# Redesigning a nanobody against a DUF1330 protein

The target is a DUF1330 domain-containing protein from a Dehalococcoidia bacterium.

Target sequence: MAAYVLAQGRVEDREKLNQYLAGAGATLAPHNAKVLAFTEDPEVVEGEVPNNRFVLIEFPDVEMARAWYNSDGYAAVRGLRIESTPGTLVILEGMG

Starting nanobody, numbered sequentially along the chain: EVKLVESGGGLVQPGGSLRLSCAASGSDSNLAIMGWYRQTPGKQRDLVADIMYKGSAYYGDSVKGRFTISRDNTKNTVYLQMNSLKPEDTAVYYCYGLTHGLLSYWGQGTQVTVSS

Co-folded model of the target and the binder:
């Protein structure tokens, strides 16, 4: 059953975020991830949204999403995301 | 795969202008982010400017007001207009691209030298 990582945050340090981006994408392929959406300028249809950066990533299942998050490759760079772009990262199990 | 090819570097006097171009080609050349970094010997690469596919741009503090980044999505090309150049702007300038799949690519670099 597919799983989805939804990451969102407010970009506060562009240079550090770009350091993260230089290394983070390569961590996805070993976990069969597929980037479904990525924006730094979301269309707000209703409500107030404090975050300006959104990423939606599909994984084969929840276990693979967890393995990615805790992988050595992602661990090496994830601090850069947390420090540069405070927000949330959640795993959503799909409804198969 | 994405290939980034820079052009427009060179030697210029202080106060002068240069325009850098970087064209993306390949199977995923419709990049989510394009931009420019620069590096002087012995230092880490610094962000000069970058620009989202939809045109939202960011500038490093040292170039804000003097440099303008733009992109032409029909040509998959990013431009950096550098005005009021200073000796401190002397560096190798690297084109940077991020795909919508979040993979990073770099150009070979082009030298900009600001010298009287």
């Amino acid at each position: 059953m597919a799983a989805y990582v939804l990451a969102q945050g407010r970009v506060e340090d562009r240079e550090k975020l770009n350091q993260y981006l230089a290394g983070a994408g390569a961590t996805l392929a070993p976990h069969n991830a597929k980037v479904l959406a990525f924006t730094e300028d979301p269309e707000v249809v209703e409500g107030e949204v404090p975050n300006n950066r959104f990423v939606l990533i599909e994984f084969p299942d929840v276990e693979m999403a967890r393995a990615w998050y805790n992988s050595d490759g992602y661990a090496a760079v994830r601090g850069l995301r947390i420090e540069s772009t405070p927000g949330t990262l959640v795993i959503l199990e799909g409804m198969g | 795969e994405v290939k980034l090819v820079e052009s427009g570097g060179g030697l210029v006097q202080p106060g002068g202008s240069l325009r850098l171009s970087c064209a993306a080609s390949g199977s995923d050349s419709n990049l989510a982010i394009m931009g420019w970094y620069r590096q002087t010997p012995g230092k880490q690469r610094d962000l000069v400017a970058d620009i989202m596919y939809k045109g939202s741009a960011y500038y490093g503090d040292s170039v804000k007001g003097r440099f303008t980044i733009s992109r032409d999505n029909t040509k998959n090309t990013v431009y950096l207009q550098m005005n009021s150049l200073k000796p401190e702007d002397t560096a190798v300038y690297y084109c940077y691209g991020l795909t919508h799949g979040l993979l990073s690519y770099w150009g070979q670099g082009t030298q900009v030298t600001v010298s009287s």

Every structure and binding effect here is a computer prediction, presumably a reasonable guess, and none has been measured.

## L98I/S104M

Which binds the target more strongly, L98I/S104M or the starting design?

Result: The mutant is predicted to be stronger, and becomes the best design so far.

Both changes sit in CDR3. Ser104 hydrogen-bonds to the backbone of target Leu21 and touches Ala22; methionine gives up that bond and lies against both, plausibly a good trade on a nonpolar helix surface. Ile98 keeps leucine's contact with target Leu21 but loses Phe38 in this model. The binder's Tyr96 also gains a hydrogen bond to target Asn18.

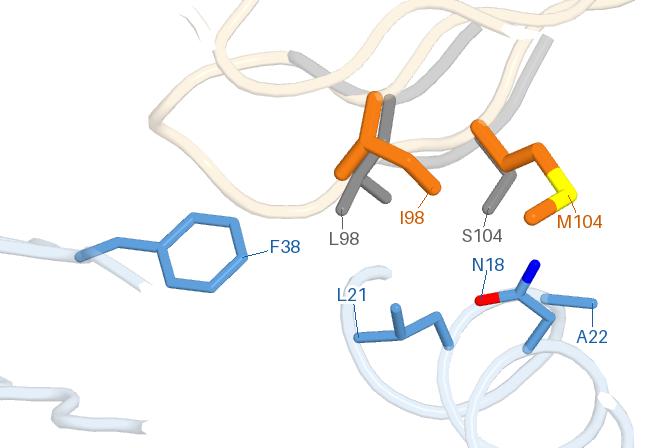
L98I/S104M near target Asn18, Leu21, Ala22 and Phe38, with old side chains gray, new ones orange and target residues blue. Here and below, any dashes link polar atoms that lie close in one sampled model; the text counts only contacts that most of the models share.

## K54R/S56T/L102I

Does adding K54R/S56T/L102I raise binding?

Result: In the prediction it does, and all three changes carry forward.

In CDR2, Thr56 keeps serine's contact with target Asp41 and adds a hydrogen bond, while Arg54 grazes Asp41 where lysine had no steady partner. In CDR3, Ile102 covers target Val35 and Phe38 as leucine did, and now also meets Gly25 with a backbone-to-backbone hydrogen bond. The new bonds may explain the gain, though no single change can claim it.

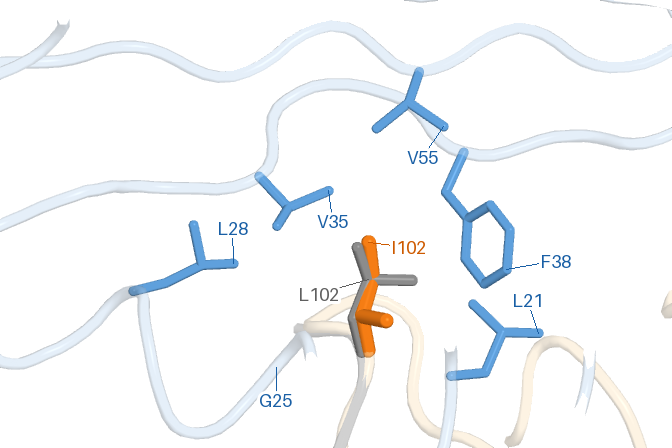
L102I beside target Gly25, Val35 and Phe38.

## A32H/Y58L

How does A32H/Y58L affect affinity?

Result: Predicted affinity falls sharply, and the mutant is dropped.

Ala32 in CDR1 rests on target Phe38, and Tyr58 in CDR2 lies against target Arg14. The mutant cannot be placed reliably on the target, so its contacts are unknown. Histidine may crowd Phe38, or leucine may be a poor substitute for a flat ring against arginine.

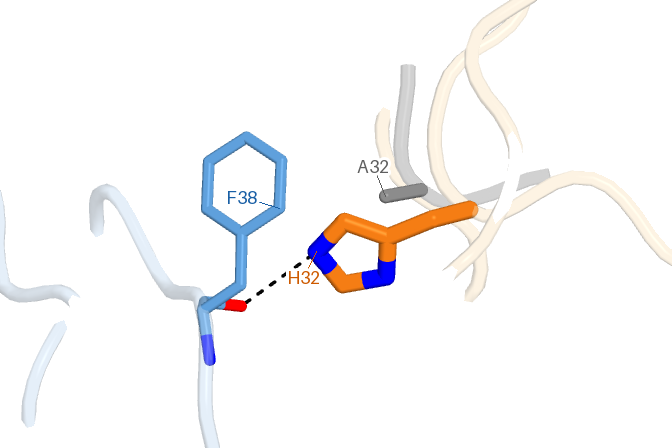
A32H next to target Phe38.

## T56I/I98K

What does T56I/I98K do to affinity?

Result: It greatly reduces predicted affinity, so neither change stays.

In the best design so far, Thr56 hydrogen-bonds to target Asp41, and Ile98 touches both Leu21 and Phe38 of the target. No trustworthy binding arrangement emerges for the mutant. Isoleucine lacks threonine's hydroxyl, and lysine brings a charge to a greasy patch; either could be costly.

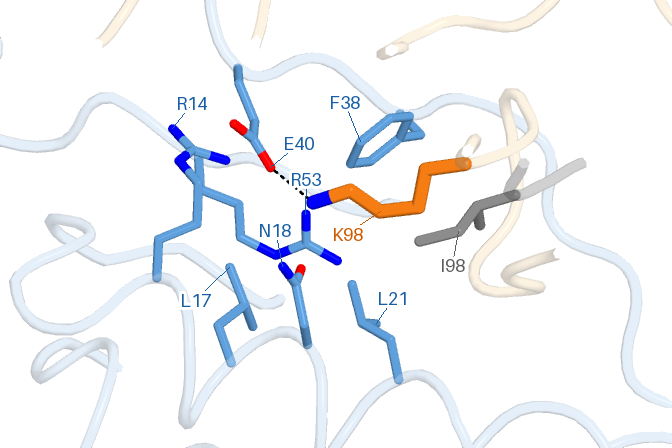
I98K among target residues including Leu21 and Phe38.

## I33Y/Y58F

Which is the stronger binder, I33Y/Y58F or the best design so far?

Result: The best design so far is predicted to bind more strongly.

Ile33 in CDR1 touches target Phe38. Tyrosine keeps that contact, reaches Arg14 and Glu40, and hydrogen-bonds to Glu40 and Arg53. Phe58 still lies on target Arg14. Elsewhere, though, the binder's Leu47 loses a backbone hydrogen bond to target Glu15, Thr56 stops packing against Asp41, and Met104 leaves Leu21. Local gains may come at the expense of the overall fit.

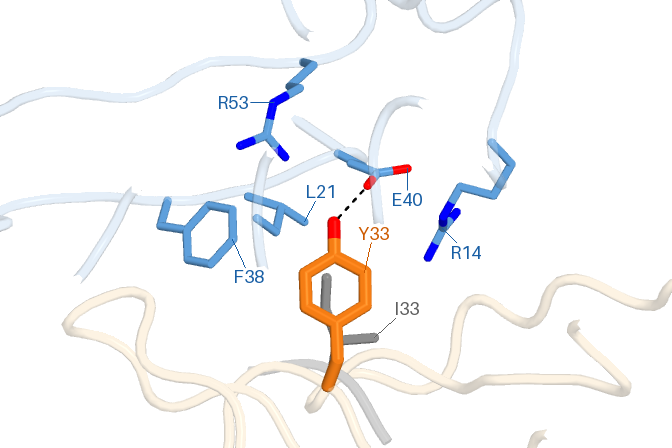
I33Y with target Arg14, Phe38, Glu40 and Arg53.

## I102F/M104K

Does I102F/M104K improve binding?

Result: It doesn't; predicted binding is much weaker, and the mutant is discarded.

Ile102 fits against target Gly25, Val35 and Phe38, while Met104 covers Leu21 and Ala22. The mutant's position on the target is too uncertain to read. Phenylalanine may be too bulky here, and lysine's charge may suit the nonpolar helix face poorly.

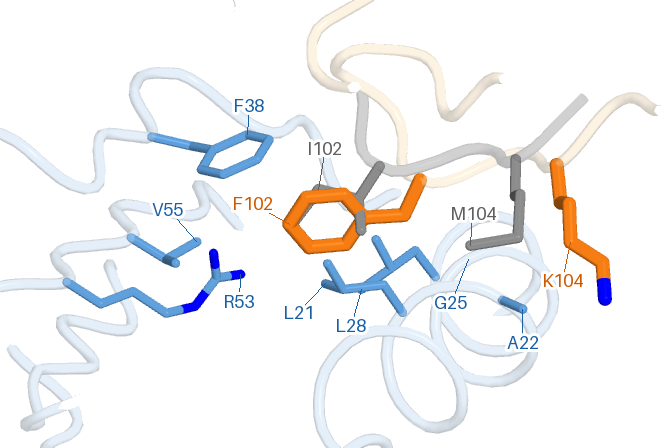
I102F/M104K near target Leu21, Ala22, Gly25 and Phe38.

## G101V/L103I

What is the effect of G101V/L103I on affinity?

Result: Modelled affinity decreases, and the best design so far stands.

In CDR3, Gly101 skims target Gly25, Leu28 and Val35; valine skims only Gly25 and Val35. Ile103 sits on target Gly25 as leucine did, and the binder's Ile102 gains contact with target Leu21. These contacts do not explain the loss. Valine, which branches close to the backbone, might restrict the loop's shape.

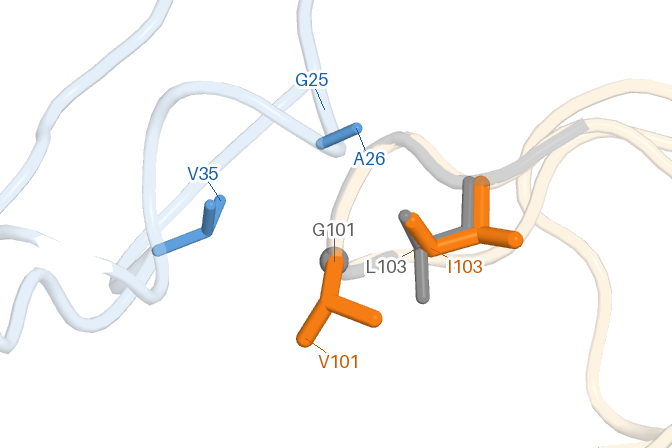
G101V/L103I beside target Gly25, Ala26 and Val35.

## Y58W/L103I

What happens to affinity with Y58W/L103I?

Result: Predicted affinity is about the same, and the changes are not adopted.

Trp58 takes over tyrosine's contact with target Arg14, and Ile103 takes over leucine's with Gly25. Both preserve the character of the side chain. Since L103I seems tolerated here, G101V is the likelier cause of the previous mutant's loss.

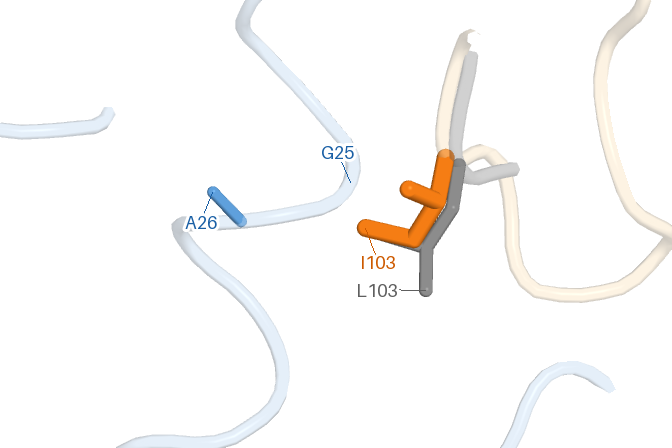
L103I against target Gly25 and Ala26.

## Y58W/G101I

How does Y58W/G101I rank against the best design so far?

Result: The mutant is predicted to be the weaker binder, and is set aside.

Trp58 again rests on target Arg14. Ile101 brushes target Gly25 and Val35 but loses glycine's light touch on Leu28. The framework's Tyr37 loses its hydrogen bond to target Asn18, and Thr56 its packing on Asp41. Y58W seemed harmless before, so suspicion falls on isoleucine, which branches like valine.

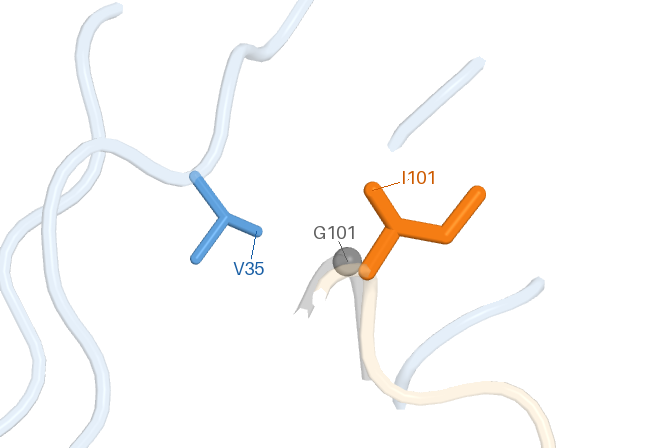
G101I near target Val35.

## A32E/M52A/T99N

Does A32E/M52A/T99N strengthen binding?

Result: No, it is expected to weaken binding greatly, and the mutant is rejected.

Beforehand, Ala32 touches target Phe38, Met52 in CDR2 lies on target Glu40, and Thr99 in CDR3 just reaches Phe38. The mutant yields no dependable complex. Glutamate might be unwelcome beside an aromatic ring and an acidic loop, but the three effects cannot be separated.

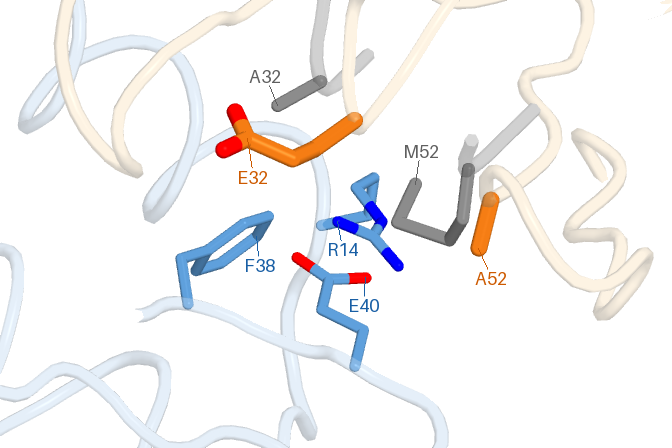
A32E/M52A with target Arg14, Phe38 and Glu40.

## D50E/Y96L

How does affinity respond to D50E/Y96L?

Result: It decreases in the prediction, so Asp50 and Tyr96 stay.

Asp50 in CDR2 forms a salt bridge with target Arg14. The longer glutamate keeps it, packs against Arg14 and hydrogen-bonds to Asn18. Leu96 cannot make tyrosine's hydrogen bond to target Asn18 and hardly reaches it. The binder's Met104 picks up target Asn18, while Ile98 loses Leu21. The new contacts apparently do not make up for those lost.

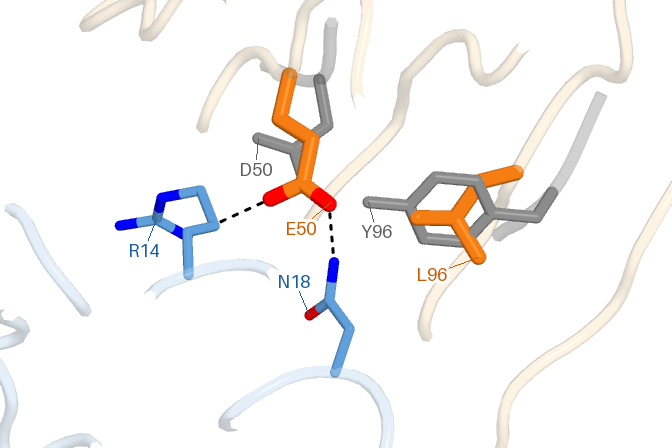
D50E/Y96L facing target Arg14 and Asn18.

## R54W/L103D

What does R54W/L103D do to binding?

Result: It sharply reduces predicted binding, and is not kept.

Arg54 only grazes target Asp41, and tryptophan finds no steady partner. Leu103 packs against target Gly25, whereas aspartate merely brushes Gly25 and Ala26. The mutant removes a positive charge near an acidic loop and puts a negative one against a nonpolar surface, and both could hurt.

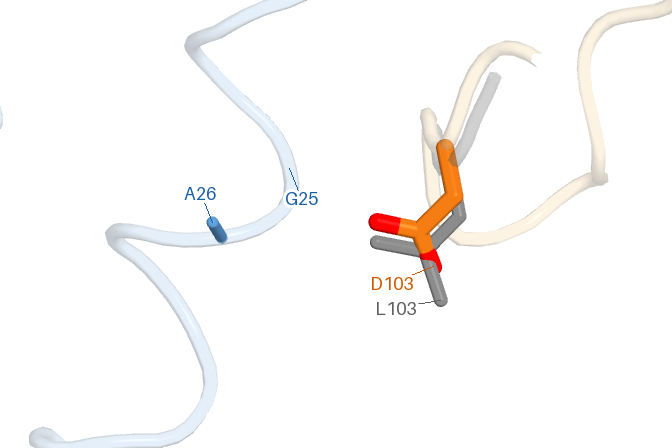
L103D near target Gly25 and Ala26.

## I98P/L103V

Which binds more tightly, I98P/L103V or the best design so far?

Result: The best design so far, by a wide predicted margin.

Ile98 contacts target Leu21 and Phe38, and Leu103 contacts Gly25. Both replacements are nonpolar, yet the mutant has no reliable placement. Proline removes a backbone hydrogen-bond donor and may distort CDR3, while valine may shorten the reach to Gly25.

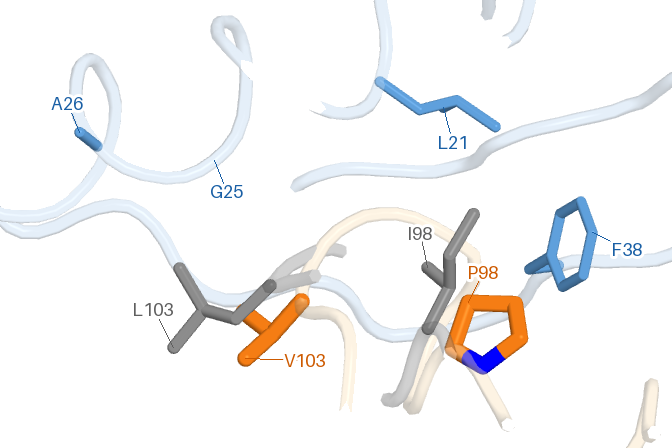
I98P/L103V with target Leu21, Gly25, Ala26 and Phe38.

## M52K/R54S/T56I

Does M52K/R54S/T56I raise binding?

Result: It doesn't; modelled binding drops steeply, and the mutant is abandoned.

These CDR2 residues face the target's acidic loop: Met52 at Glu40, Arg54 and Thr56 at Asp41. Lysine might seem a natural partner for Glu40, but no credible complex forms in the model. This mutant shares T56I with an earlier large loss, which hints that the hydroxyl matters without proving it.

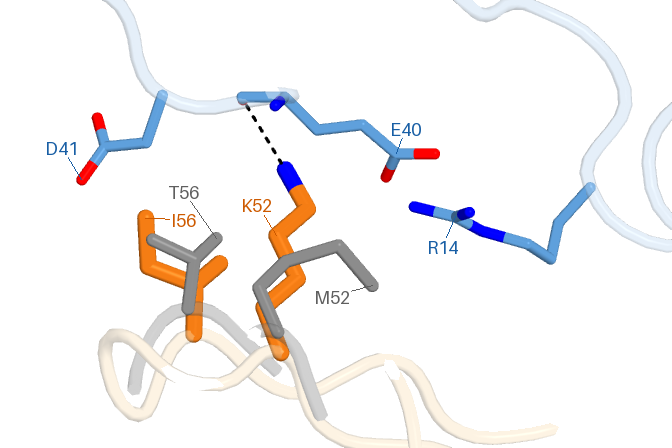
M52K/T56I near target Arg14, Glu40 and Asp41.

## M52A/I98V

What effect does M52A/I98V have on affinity?

Result: Predicted affinity increases, making this the best design so far.

Both side chains shrink. Ala52 touches target Asp41 as well as methionine's partner Glu40, while Val98 keeps Phe38 and gives up Leu21. The binder's Ile33 now reaches target Glu40, and Arg54 packs against Asp41 and bonds to it through its backbone. Less bulk may let CDR2 settle closer to the acidic loop. M52A was therefore probably not the main problem in A32E/M52A/T99N.

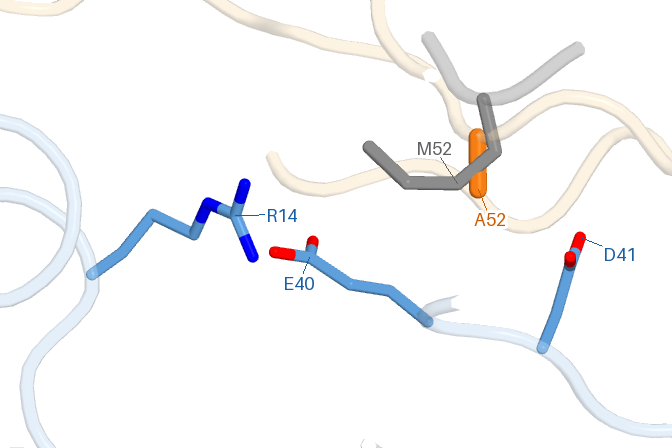
M52A beside target Arg14, Glu40 and Asp41.

## A32E/H100Y

What does A32E/H100Y do to the affinity of this design?

Result: It lowers predicted affinity a great deal, and is dropped.

Glu32 keeps alanine's contact with target Phe38, touches Thr39, and hydrogen-bonds to Thr39 and the Glu40 backbone. In CDR3, Tyr100 skims target Val35 and Phe38 much as histidine did. However, the binder's Ile33 loses target Phe38, and Ala52 loses Glu40 and Asp41. The larger residue at 32 may push its neighbors off the target.

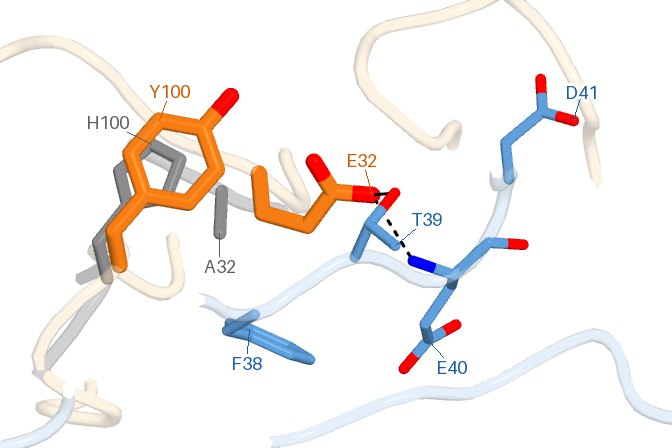
A32E/H100Y with target Phe38, Thr39, Glu40 and Asp41.

## T99N/G101N

Which is stronger, T99N/G101N or the best design so far?

Result: Neither; they look equivalent in the prediction, and the design stays unchanged.

Asn99 grazes target Phe38 as threonine did, and Asn101 keeps glycine's faint contacts with Gly25, Leu28 and Val35. Position 101 can evidently hold a side chain. Asparagine adopts glycine-like backbone shapes more readily than valine or isoleucine, which may explain the difference.

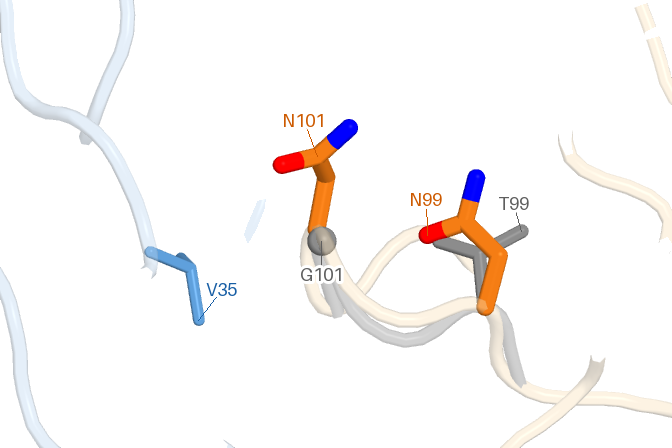
T99N/G101N near target Val35.

## D50E/Y53E/Y96G

Does D50E/Y53E/Y96G increase binding?

Result: No, computed binding is far weaker, and none of these changes stays.

Glu50 keeps the salt bridge to target Arg14 and bonds to Asn18, but loses aspartate's packing on Arg14. In CDR2, Glu53 grazes target Asp41 as tyrosine did, now bringing like charges together. Gly96 loses tyrosine's hydrogen bond to target Asn18, and the binder's Tyr37 loses its own. Charge repulsion and the missing tyrosine bonds are both plausible causes.

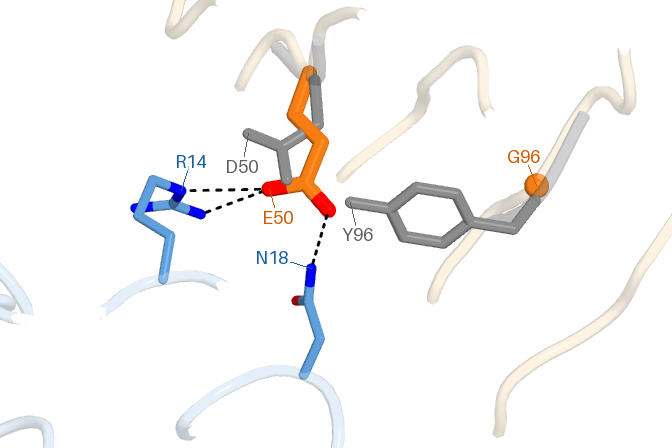
D50E/Y96G with target Arg14 and Asn18.

## I33G/T99A/G101D

How does I33G/T99A/G101D affect affinity?

Result: Predicted affinity decreases greatly, and the mutant is discarded.

Ile33 packs against target Phe38 and Glu40, and glycine holds neither. Ala99 still grazes target Phe38, and Asp101 still skims Gly25, Leu28 and Val35, but the binder's Ile102 loses its backbone bond to Gly25. The gap at 33 is a likely contributor, though the new charge at 101 may also matter.

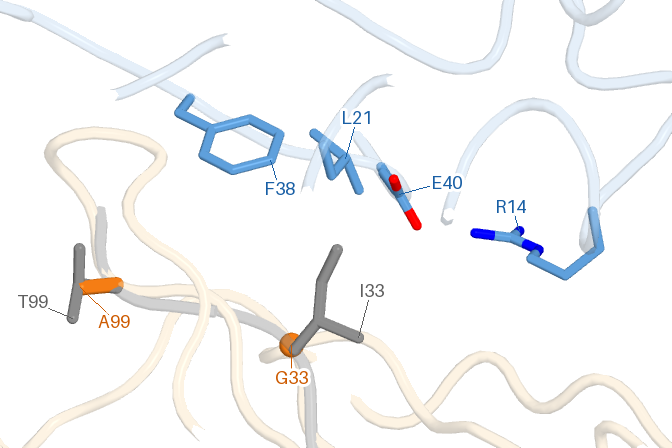
I33G/T99A near target Leu21, Phe38 and Glu40.

## The best design overall

The M52A/I98V mutant finishes on top. It differs from the start by M52A/K54R/S56T/L98V/L102I/S104M and is predicted to bind far better, with a confidently modelled interface.

Final sequence: EVKLVESGGGLVQPGGSLRLSCAASGSDSNLAIMGWYRQTPGKQRDLVADIAYRGTAYYGDSVKGRFTISRDNTKNTVYLQMNSLKPEDTAVYYCYGVTHGILMYWGQGTQVTVSS

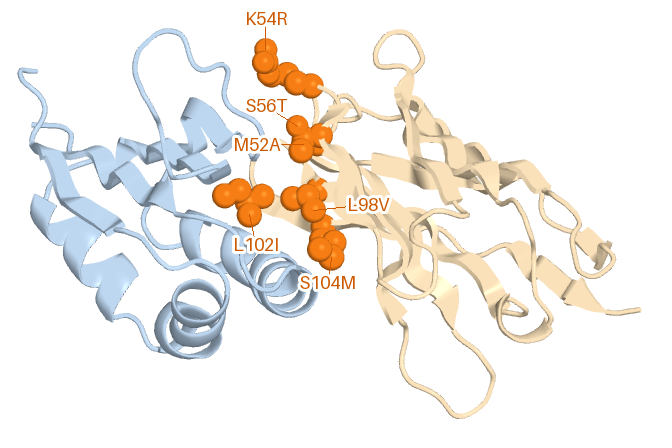
The final complex, with the target pale blue, the binder pale orange and the changed side chains as orange spheres.

## What this target wants from a binder

Every mutant combines several changes, so preferences at single positions are inferences.

Around target Phe38 and Val35, the predictions favor compact nonpolar side chains on the binder: Ala32, Ile33, Val98 and Ile102, the last also bonding to Gly25 through its backbone. Along the helix surface at target Leu21, Ala22 and Gly25, they favor methionine at 104 and leucine or isoleucine at 103.

Target Arg14 is best served by the binder's Asp50 and an aromatic ring at 58, with framework Leu47 against Arg14 and Glu15. Target Asn18 takes hydrogen bonds from Tyr37 and Tyr96. At the acidic loop, the predictions favor a small Ala52, Arg54 and the hydroxyl of Thr56, with the backbone of binder residues 54 to 56 bonding to target Asp41.

They argue against larger residues at 32, 33 or 102, glycine at 33, proline at 98, charges at 98, 103 or 104, valine or isoleucine at 101, and extra acids facing the acidic loop. Above all, they favor a close overall fit over new hydrogen bonds that cost existing contacts.